The starting design was a 119-residue nanobody against a DUF2922 domain-containing protein from Lacticaseibacillus. Every structure and outcome here was predicted by computer, and none was tested experimentally.

Target: MRSLSLTFKTAANKTKTLRLSAYSGDLTPDVAQKFMTALIDADQFYRDGVKQYATPVSARMIDTTSQDIWTADATA

Starting nanobody: QVQLQESGGGLVQSGGSLRLSCAASRNIIGAAAVGWYRQAPGNQRELVASISWYGSTNYVDSVKGRFTISRDIAENTVYLQMNSLNPEDTAVYYCKGSISLEDDSPEYWGKGTQVTVSS

Predicted starting complex, target first:
């Protein structure tokens, strides 16, 4: 499973991170940059008067895999 | 406030084509999952096509091969190209945008545009 971790600074210079999941398609730098730009330019997301998505910082791809190494037997 | 406005509807003969547009009042298309829905009189509103925030598309079986959803992030607009239209496609078409945020998932609906397909 792949996800995109997007980090911003708020208008109060605090770090804010948003994690997005994608099950198909290409998670390219362009896709990430367009997402972050949209959130910033929309200028709609405030908490207590502070713009939450003010400055882009980074986008990180996170790949998570898991493997069952043991499971309980169902009695047949 | 984010507002969505549909356009491009109208009357078309069977076999014809129309292109619907869904314009957002704010720069959100690059972050939004957008769906086109339709509602014929007496029916529930149903999903027709969708495009995810990363560009992946999906269609219901009844429109596959005839309808194409696309987006232009720079123009802040999502499109539905409708080809090979038939009278069963007659409905009001709505666009819906949604954004998944940390603690919220705001949704936005347009007011709809009428598509009428004559035989």
């Amino acid at each position: 499973m792949r996800s995109l971790s997007l980090t911003f600074k708020t208008a109060a210079n605090k770090t804010k991170t948003l994690r997005l999941s994608a099950y198909s398609g290409d998670l390219t730098p362009d896709v990430a940059q367009k997402f972050m730009t949209a959130l910033i330019d929309a200028d709609q997301f405030y908490r207590d008067g502070v713009k939450q998505y003010a400055t882009p910082v980074s986008a990180r791809m996170i790949d998570t895999t898991s493997q069952d190494i043991w499971t309980a037997d169902a009695t047949a | 406030q984010v507002q969505l406005q549909e356009s491009g509807g109208g009357l078309v003969q069977s076999g014809g084509s129309l292109r619907l547009s869904c314009a957002a009042s704010r720069n959100i298309i690059g972050a939004a999952a957008v769906g086109w829905y339709r509602q014929a009189p007496g029916n529930q509103r149903e999903l027709v096509a969708s495009i995810s925030w990363y560009g992946s598309t999906n269609y219901v079986d009844s429109v596959k091969g005839r309808f194409t959803i696309s987006r232009d992030i720079a123009e802040n607009t999502v499109y539905l190209q409708m080809n090979s239209l038939n009278p069963e496609d007659t409905a009001v078409y709505y666009c819906k945008g949604s954004i998944s945020l940390e603690d919220d998932s705001p949704e936005y609906w347009g007011k709809g545009t009428q598509v009428t397909v004559s035989s």

Numbering runs sequentially along each chain, without an antibody scheme. The nanobody's CDR1 lay along a target helix, with Ala31 against the target's Phe35 and Asn27 hydrogen bonding to its Asp41. In CDR2, Trp53 sat among the target's Leu4, Leu20, Leu27, Val31 and Phe35, while Tyr54 rested on the neighboring loop. CDR3 put Leu101 against the target's Leu18, Leu39, Phe45 and Tyr53, and paired Asp103 with its Arg47.

## Round 1: N27H/W53R

N27H/W53R was predicted to be a large regression from the starting design, and no reliable pose emerged. The binder's Asn27 had bonded to target Asp41, and its Trp53 had filled a hydrophobic patch. Putting arginine's charge among leucines was probably costly, though the two swaps were not separated.

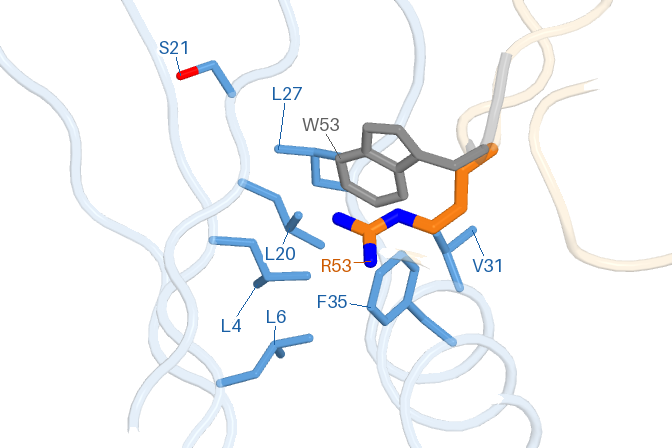
W53R laid onto the earlier pose near target Leu20, Leu27 and Phe35, with the old side chain gray, the new one orange and target residues blue. Dashes in these pictures mark polar contacts in a single prediction; the discussion ignores those that don't recur across predictions.

## Round 2: R26M

The R26M variant's predicted affinity was about the same, so the incumbent stayed. Methionine lay against target Ala42 and Gln44 just as arginine had, suggesting that a long side chain could serve here without a charge.

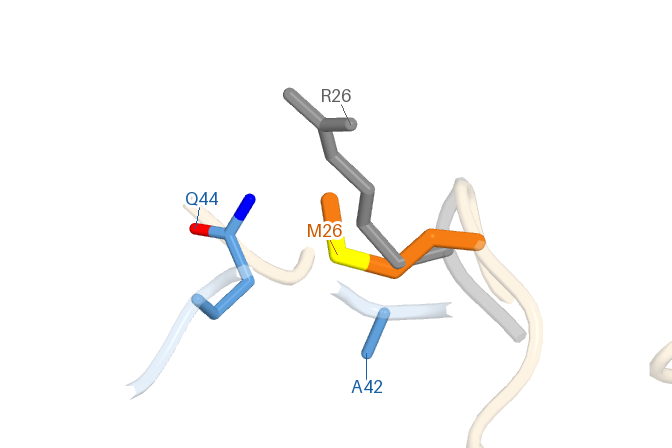
R26M beside target Ala42 and Gln44.

## Round 3: A31F/W53M/I99G

With A31F/W53M/I99G, engagement was expected to be severely impaired, and the model could not place the binder with confidence. Phenylalanine may have crowded the spot where Ala31 met target Phe35. Meanwhile, methionine removed the aromatic ring at binder position 53, and glycine removed a side chain that had grazed target Leu39 and Phe45.

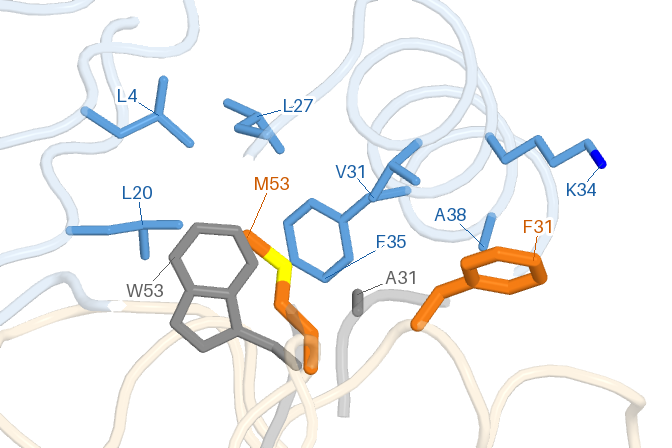
W53M and A31F among target Leu20, Leu27, Val31 and Phe35.

## Round 4: A31N/S100G

The A31N/S100G pair compromised predicted affinity and left the pose uncertain. Asparagine brought a polar amide to the binder's contact with target Phe35, plausibly a poor match. Ser100 had only brushed target Leu18 and Leu20, but glycine could have loosened CDR3.

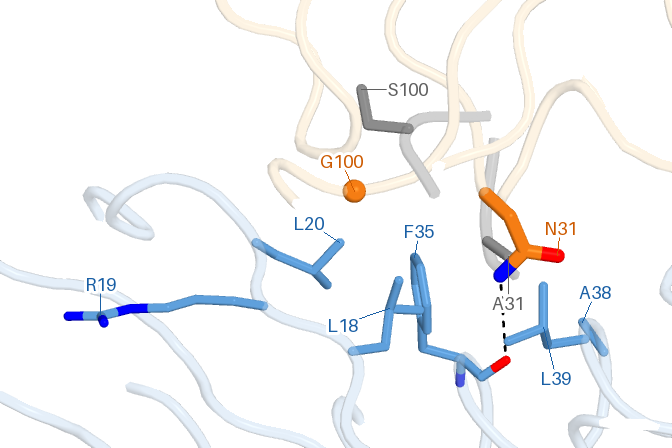
A31N and S100G near target Leu18, Leu20, Phe35 and Ala38.

## Round 5: I99A/E102I

I99A/E102I came out as a large predicted step back, without a dependable pose. The binder's Ile99 had lightly touched target Leu39 and Phe45, and its Glu102 had rested on Leu18. Such modest contacts did not readily explain so large a loss.

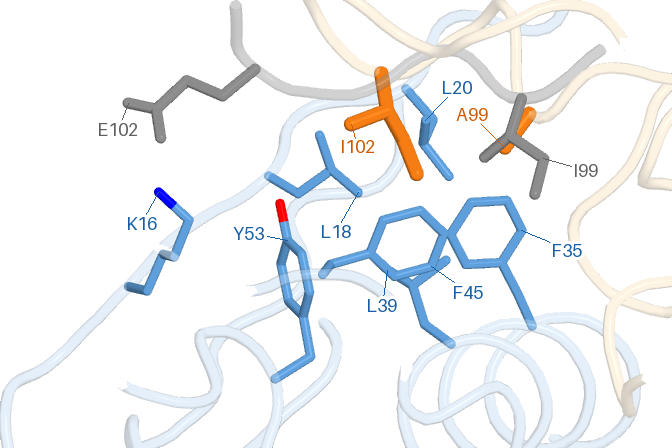
E102I and I99A laid onto the earlier pose near target Lys16, Leu18, Leu39 and Phe45.

## Round 6: Y54V/L101A/E102A

The Y54V/L101A/E102A variant's modelled affinity was roughly maintained, and the incumbent was kept. Valine only skimmed the target loop where Tyr54 had rested, and both alanines made only faint contact. New packing may have compensated: the binder's Ile28 reached target Ala42, Trp53 reached Tyr23, and Asp104 reached Phe45.

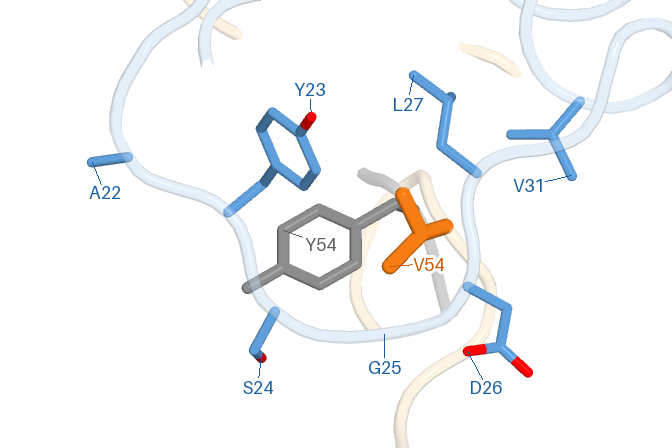
Y54V by the target loop from Ala22 to Leu27.

## Round 7: G30N

With G30N, engagement was predicted to suffer, and no trustworthy pose was found. The binder's Gly30 had sat just off target Lys34, Phe35 and Ala38. There may have been little room for a side chain against that helix, or CDR1 may have needed glycine's backbone freedom.

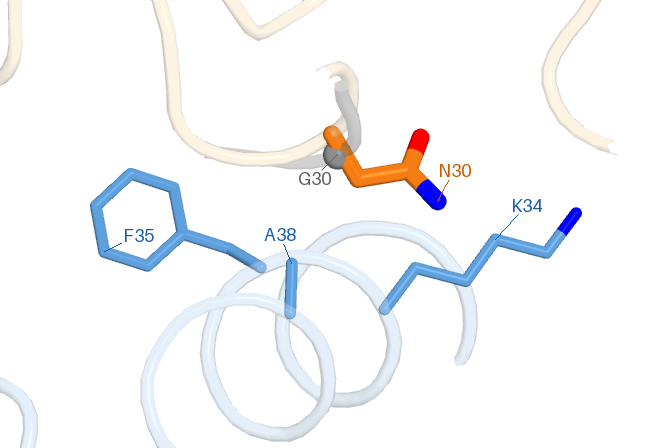
G30N facing target Lys34, Phe35 and Ala38.

## Round 8: A33S/W53F

The A33S/W53F pair boosted predicted affinity and became the incumbent. Phenylalanine gave up target Leu4 but kept Leu20, Leu27, Val31 and Phe35, and the binder's Tyr54 now reached Val31 too. The smaller ring may have let CDR2 settle better. Binder position 33 made no lasting contact before or after, but an indirect contribution from serine remained possible.

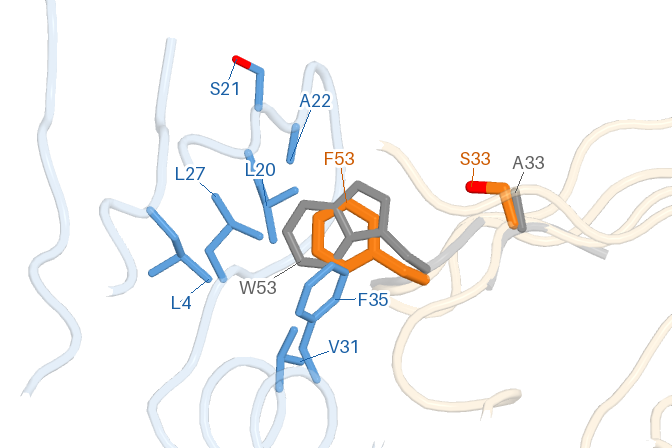
W53F and A33S with target Leu20, Leu27, Val31 and Phe35.

## Round 9: S52P

S52P was a large predicted regression from the new incumbent. Neither serine nor proline held a steady contact, yet the binder's Tyr54 lost target Val31 and its Ser56 lost a hydrogen bond to Ser24. Proline restricts the backbone and probably bent CDR2 in a way that did not suit these neighbors.

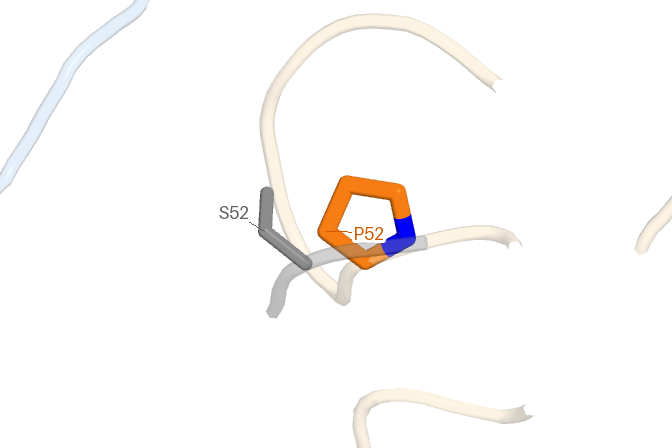
S52P, with no target residue close enough to draw.

## Round 10: E102Y

The E102Y variant's computed affinity fell sharply. In the incumbent, the binder's Glu102 had formed a salt bridge with target Lys16, whereas tyrosine merely grazed Leu18. Hydrogen bonds from the binder's Gln1 and Ser56 also disappeared, so the cost probably went beyond the lost charge pair.

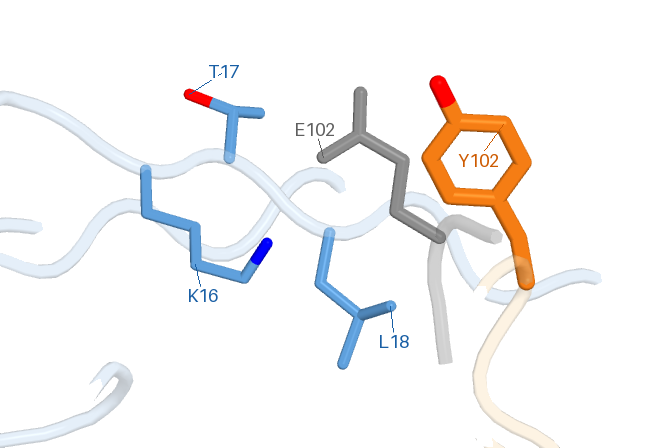
E102Y beside target Lys16, Thr17 and Leu18.

## Round 11: G30K/Y54K/D103N

With G30K/Y54K/D103N, engagement was expected to be badly impaired, and no convincing pose remained. Lysine at binder position 30 would have faced target Lys34, and asparagine could not keep Asp103's salt bridge to target Arg47. The binder also lost Tyr54, which had hydrogen bonded to the backbone of target Tyr23 and Ser24. Any of these could have contributed.

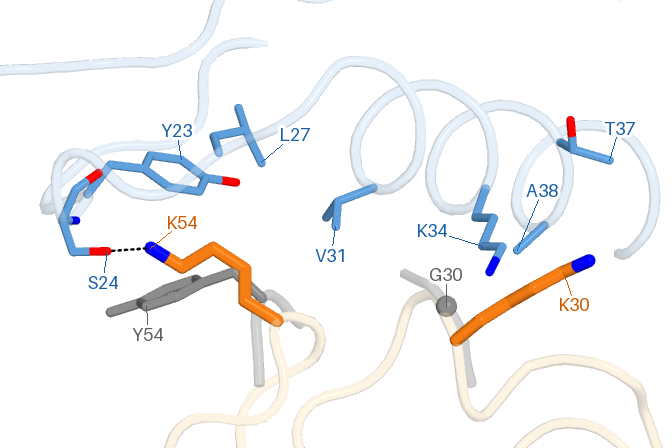
Y54K and G30K near target Tyr23, Ser24, Val31 and Lys34.

## Round 12: F53R/I99F

The F53R/I99F pair severely compromised predicted affinity, and the pose shifted. Arginine kept target Leu20 but left Leu27, Val31 and Phe35, bonding instead to the backbone of Arg19 and Ser21. Phe99 settled on target Phe45, while the binder lost its hold on Gln44. As in round 1, a charge seemed ill suited to the hydrophobic patch.

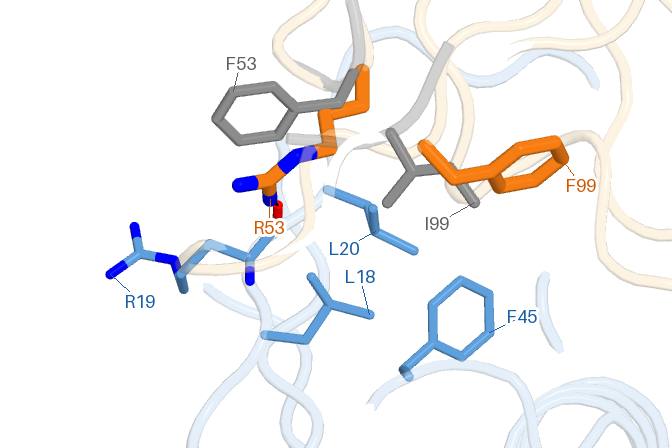
F53R and I99F near target Leu18, Arg19, Leu20 and Phe45, with the old binder laid onto the new pose.

## Round 13: Y54H/I99M/S100V

Y54H/I99M/S100V was predicted to fall behind the incumbent. Met99 packed against target Leu39, Ala42 and Phe45, and Val100 against Leu20 and Phe35, both more closely than their predecessors. Histidine, however, lost Tyr54's hydrogen bonds to the target loop, and the added packing apparently could not offset the losses.

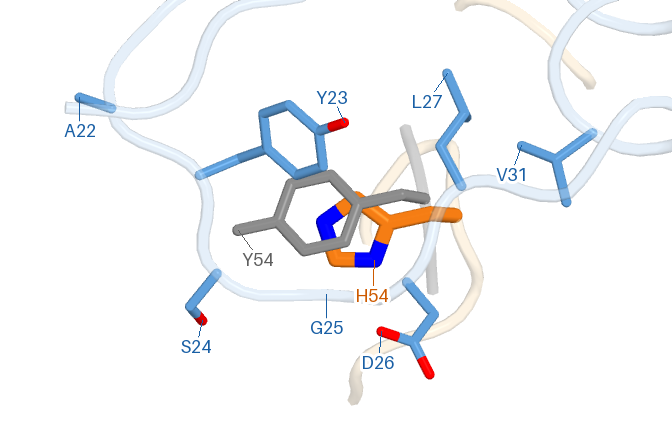
Y54H by target Tyr23, Ser24, Gly25 and Val31.

## Round 14: N27D/Y54L/L101F

The N27D/Y54L/L101F variant's predicted affinity dropped steeply, with no settled pose. Aspartate would have put a like charge beside target Asp41, Asn27's former partner. Leucine could not supply Tyr54's side-chain hydrogen bonding, and phenylalanine may have been too bulky for Leu101's place among target Leu39, Phe45 and Tyr53.

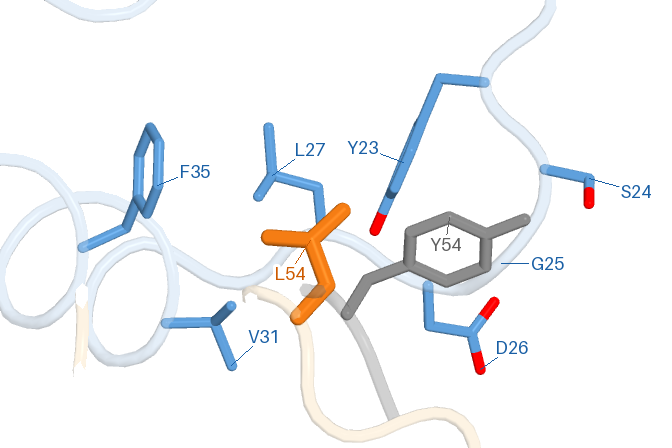
Y54L near target Tyr23, Ser24, Leu27 and Val31.

## Round 15: Y54F/L101I/E102Y

With Y54F/L101I/E102Y, engagement was expected to be far weaker, and the pose was again unresolved. The binder lost Tyr54's hydroxyl, the shape of Leu101 and Glu102's salt bridge to target Lys16. E102Y had been very costly alone, so this said little about the two conservative swaps.

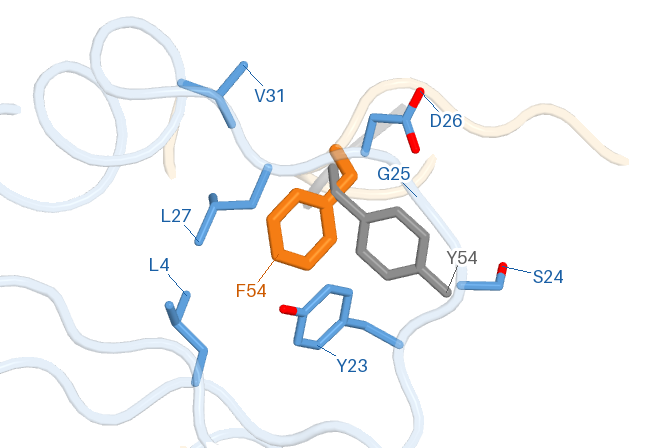
Y54F near target Tyr23, Ser24, Gly25 and Leu27.

## Round 16: S52P/Y54D/P106L

The S52P/Y54D/P106L combination raised predicted affinity and took over as the incumbent. Asp54 hydrogen bonded to the backbone of target Tyr23, Ser24 and Gly25, as suits a carboxylate facing a loop's amide groups. Pro52 now lay against target Tyr23, and Leu106 covered Gln44 and Phase-adjacent Phe45, which Pro106 had only brushed. The binder's Glu102 lost its salt bridge, evidently an affordable loss here. S52P had hurt alone, so its effect seemed to depend on the accompanying swaps.

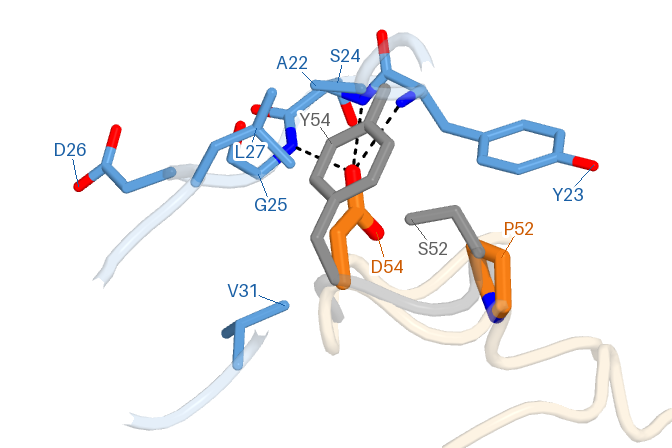
Y54D and S52P at target Tyr23, Ser24 and Gly25.

## Round 17: R26N/G30D

R26N/G30D was a large predicted regression. The binder's Arg26 had packed on target Ala42 and bonded to its backbone, but the shorter asparagine made no lasting contact. Asp30 touched target Lys34, yet the binder's Asn27 and Ile28 lost packing on Asp41 and Ala42, suggesting that CDR1's grip had loosened.

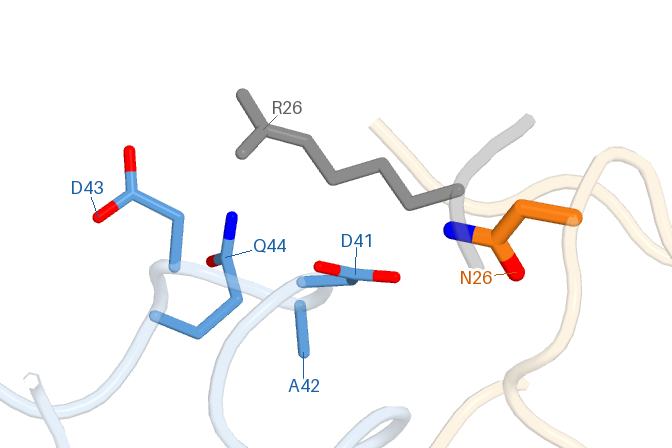
R26N near target Asp41, Ala42, Asp43 and Gln44.

## Round 18: N27Y/D54F/D104Q

The N27Y/D54F/D104Q variant's modelled affinity decreased greatly, and no credible pose was produced. Bulky rings replaced the binder's Asn27 and Asp54, small polar residues that had bonded to target Asp41 and the loop backbone. Asp104, which had lain against target Phe45, lost its charge too. The individual costs could not be told apart.

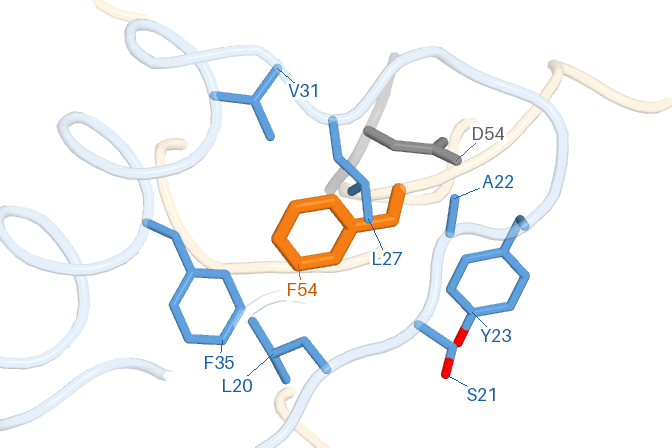
D54F laid onto the earlier pose near target Tyr23, Leu27 and Val31.

## Round 19: A32S

With A32S, engagement was predicted to be enhanced, and the swap was carried forward. Neither residue touched the target steadily, but the binder's Ala31 gained packing on target Ala38 and Leu39, and Asn27 gained a backbone hydrogen bond with Ala42. Leu101 lost target Phe45. Serine probably acted indirectly, by adjusting how CDR1 met the helix.

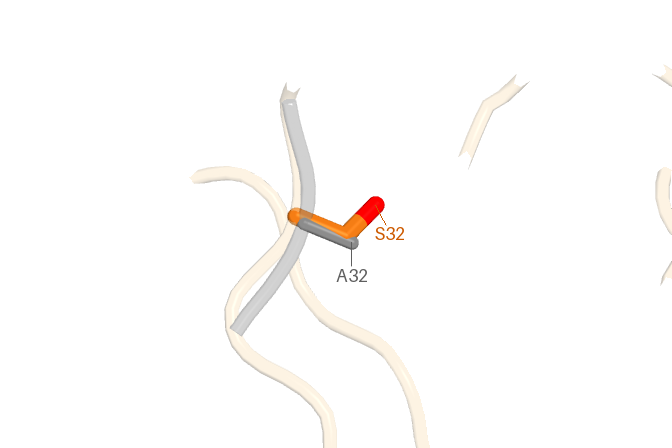
A32S, with no target residue near enough to show.

## What the target wants

The best design carried A32S/A33S/S52P/W53F/Y54D/P106L. It was predicted to be far better than the start, with a confidently modelled interface.

Final nanobody: QVQLQESGGGLVQSGGSLRLSCAASRNIIGASSVGWYRQAPGNQRELVASIPFDGSTNYVDSVKGRFTISRDIAENTVYLQMNSLNPEDTAVYYCKGSISLEDDSLEYWGKGTQVTVSS

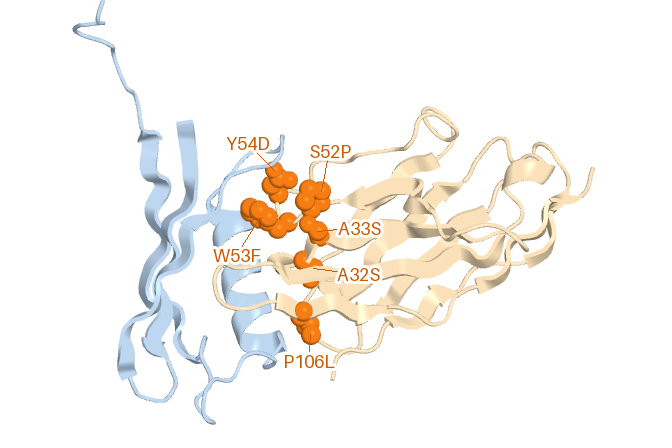
The final complex, with the target pale blue, the binder pale orange and side chains that differ from the start as orange spheres.

The predictions favored an aromatic residue at binder position 53, best seen with phenylalanine, against target Leu20, Leu27, Val31 and Phe35. Beside it, they favored Asp54 bonding to the target loop's backbone, in the company of Pro52 and Leu106. Along the target helix, the preferred binder had a long side chain at 26, asparagine at 27 for target Asp41, small Gly30 and Ala31, and serine behind them at 32.

In CDR3, the favored design spread aliphatic Ile99, Leu101 and Leu106 over the surface around target Leu39 and Phe45, although alanine at 101 was tolerated in one combination. Its acidic Asp103 and Asp104 paired with target Lys16 and Arg47, respectively.

The predictions argued against binder arginine at 53, larger residues at 30 or 31, tyrosine at 102, and proline at 52 by itself. Variants that replaced Asn27 or Ile99 also fared poorly, but those swaps always came with others, so that warning is less certain.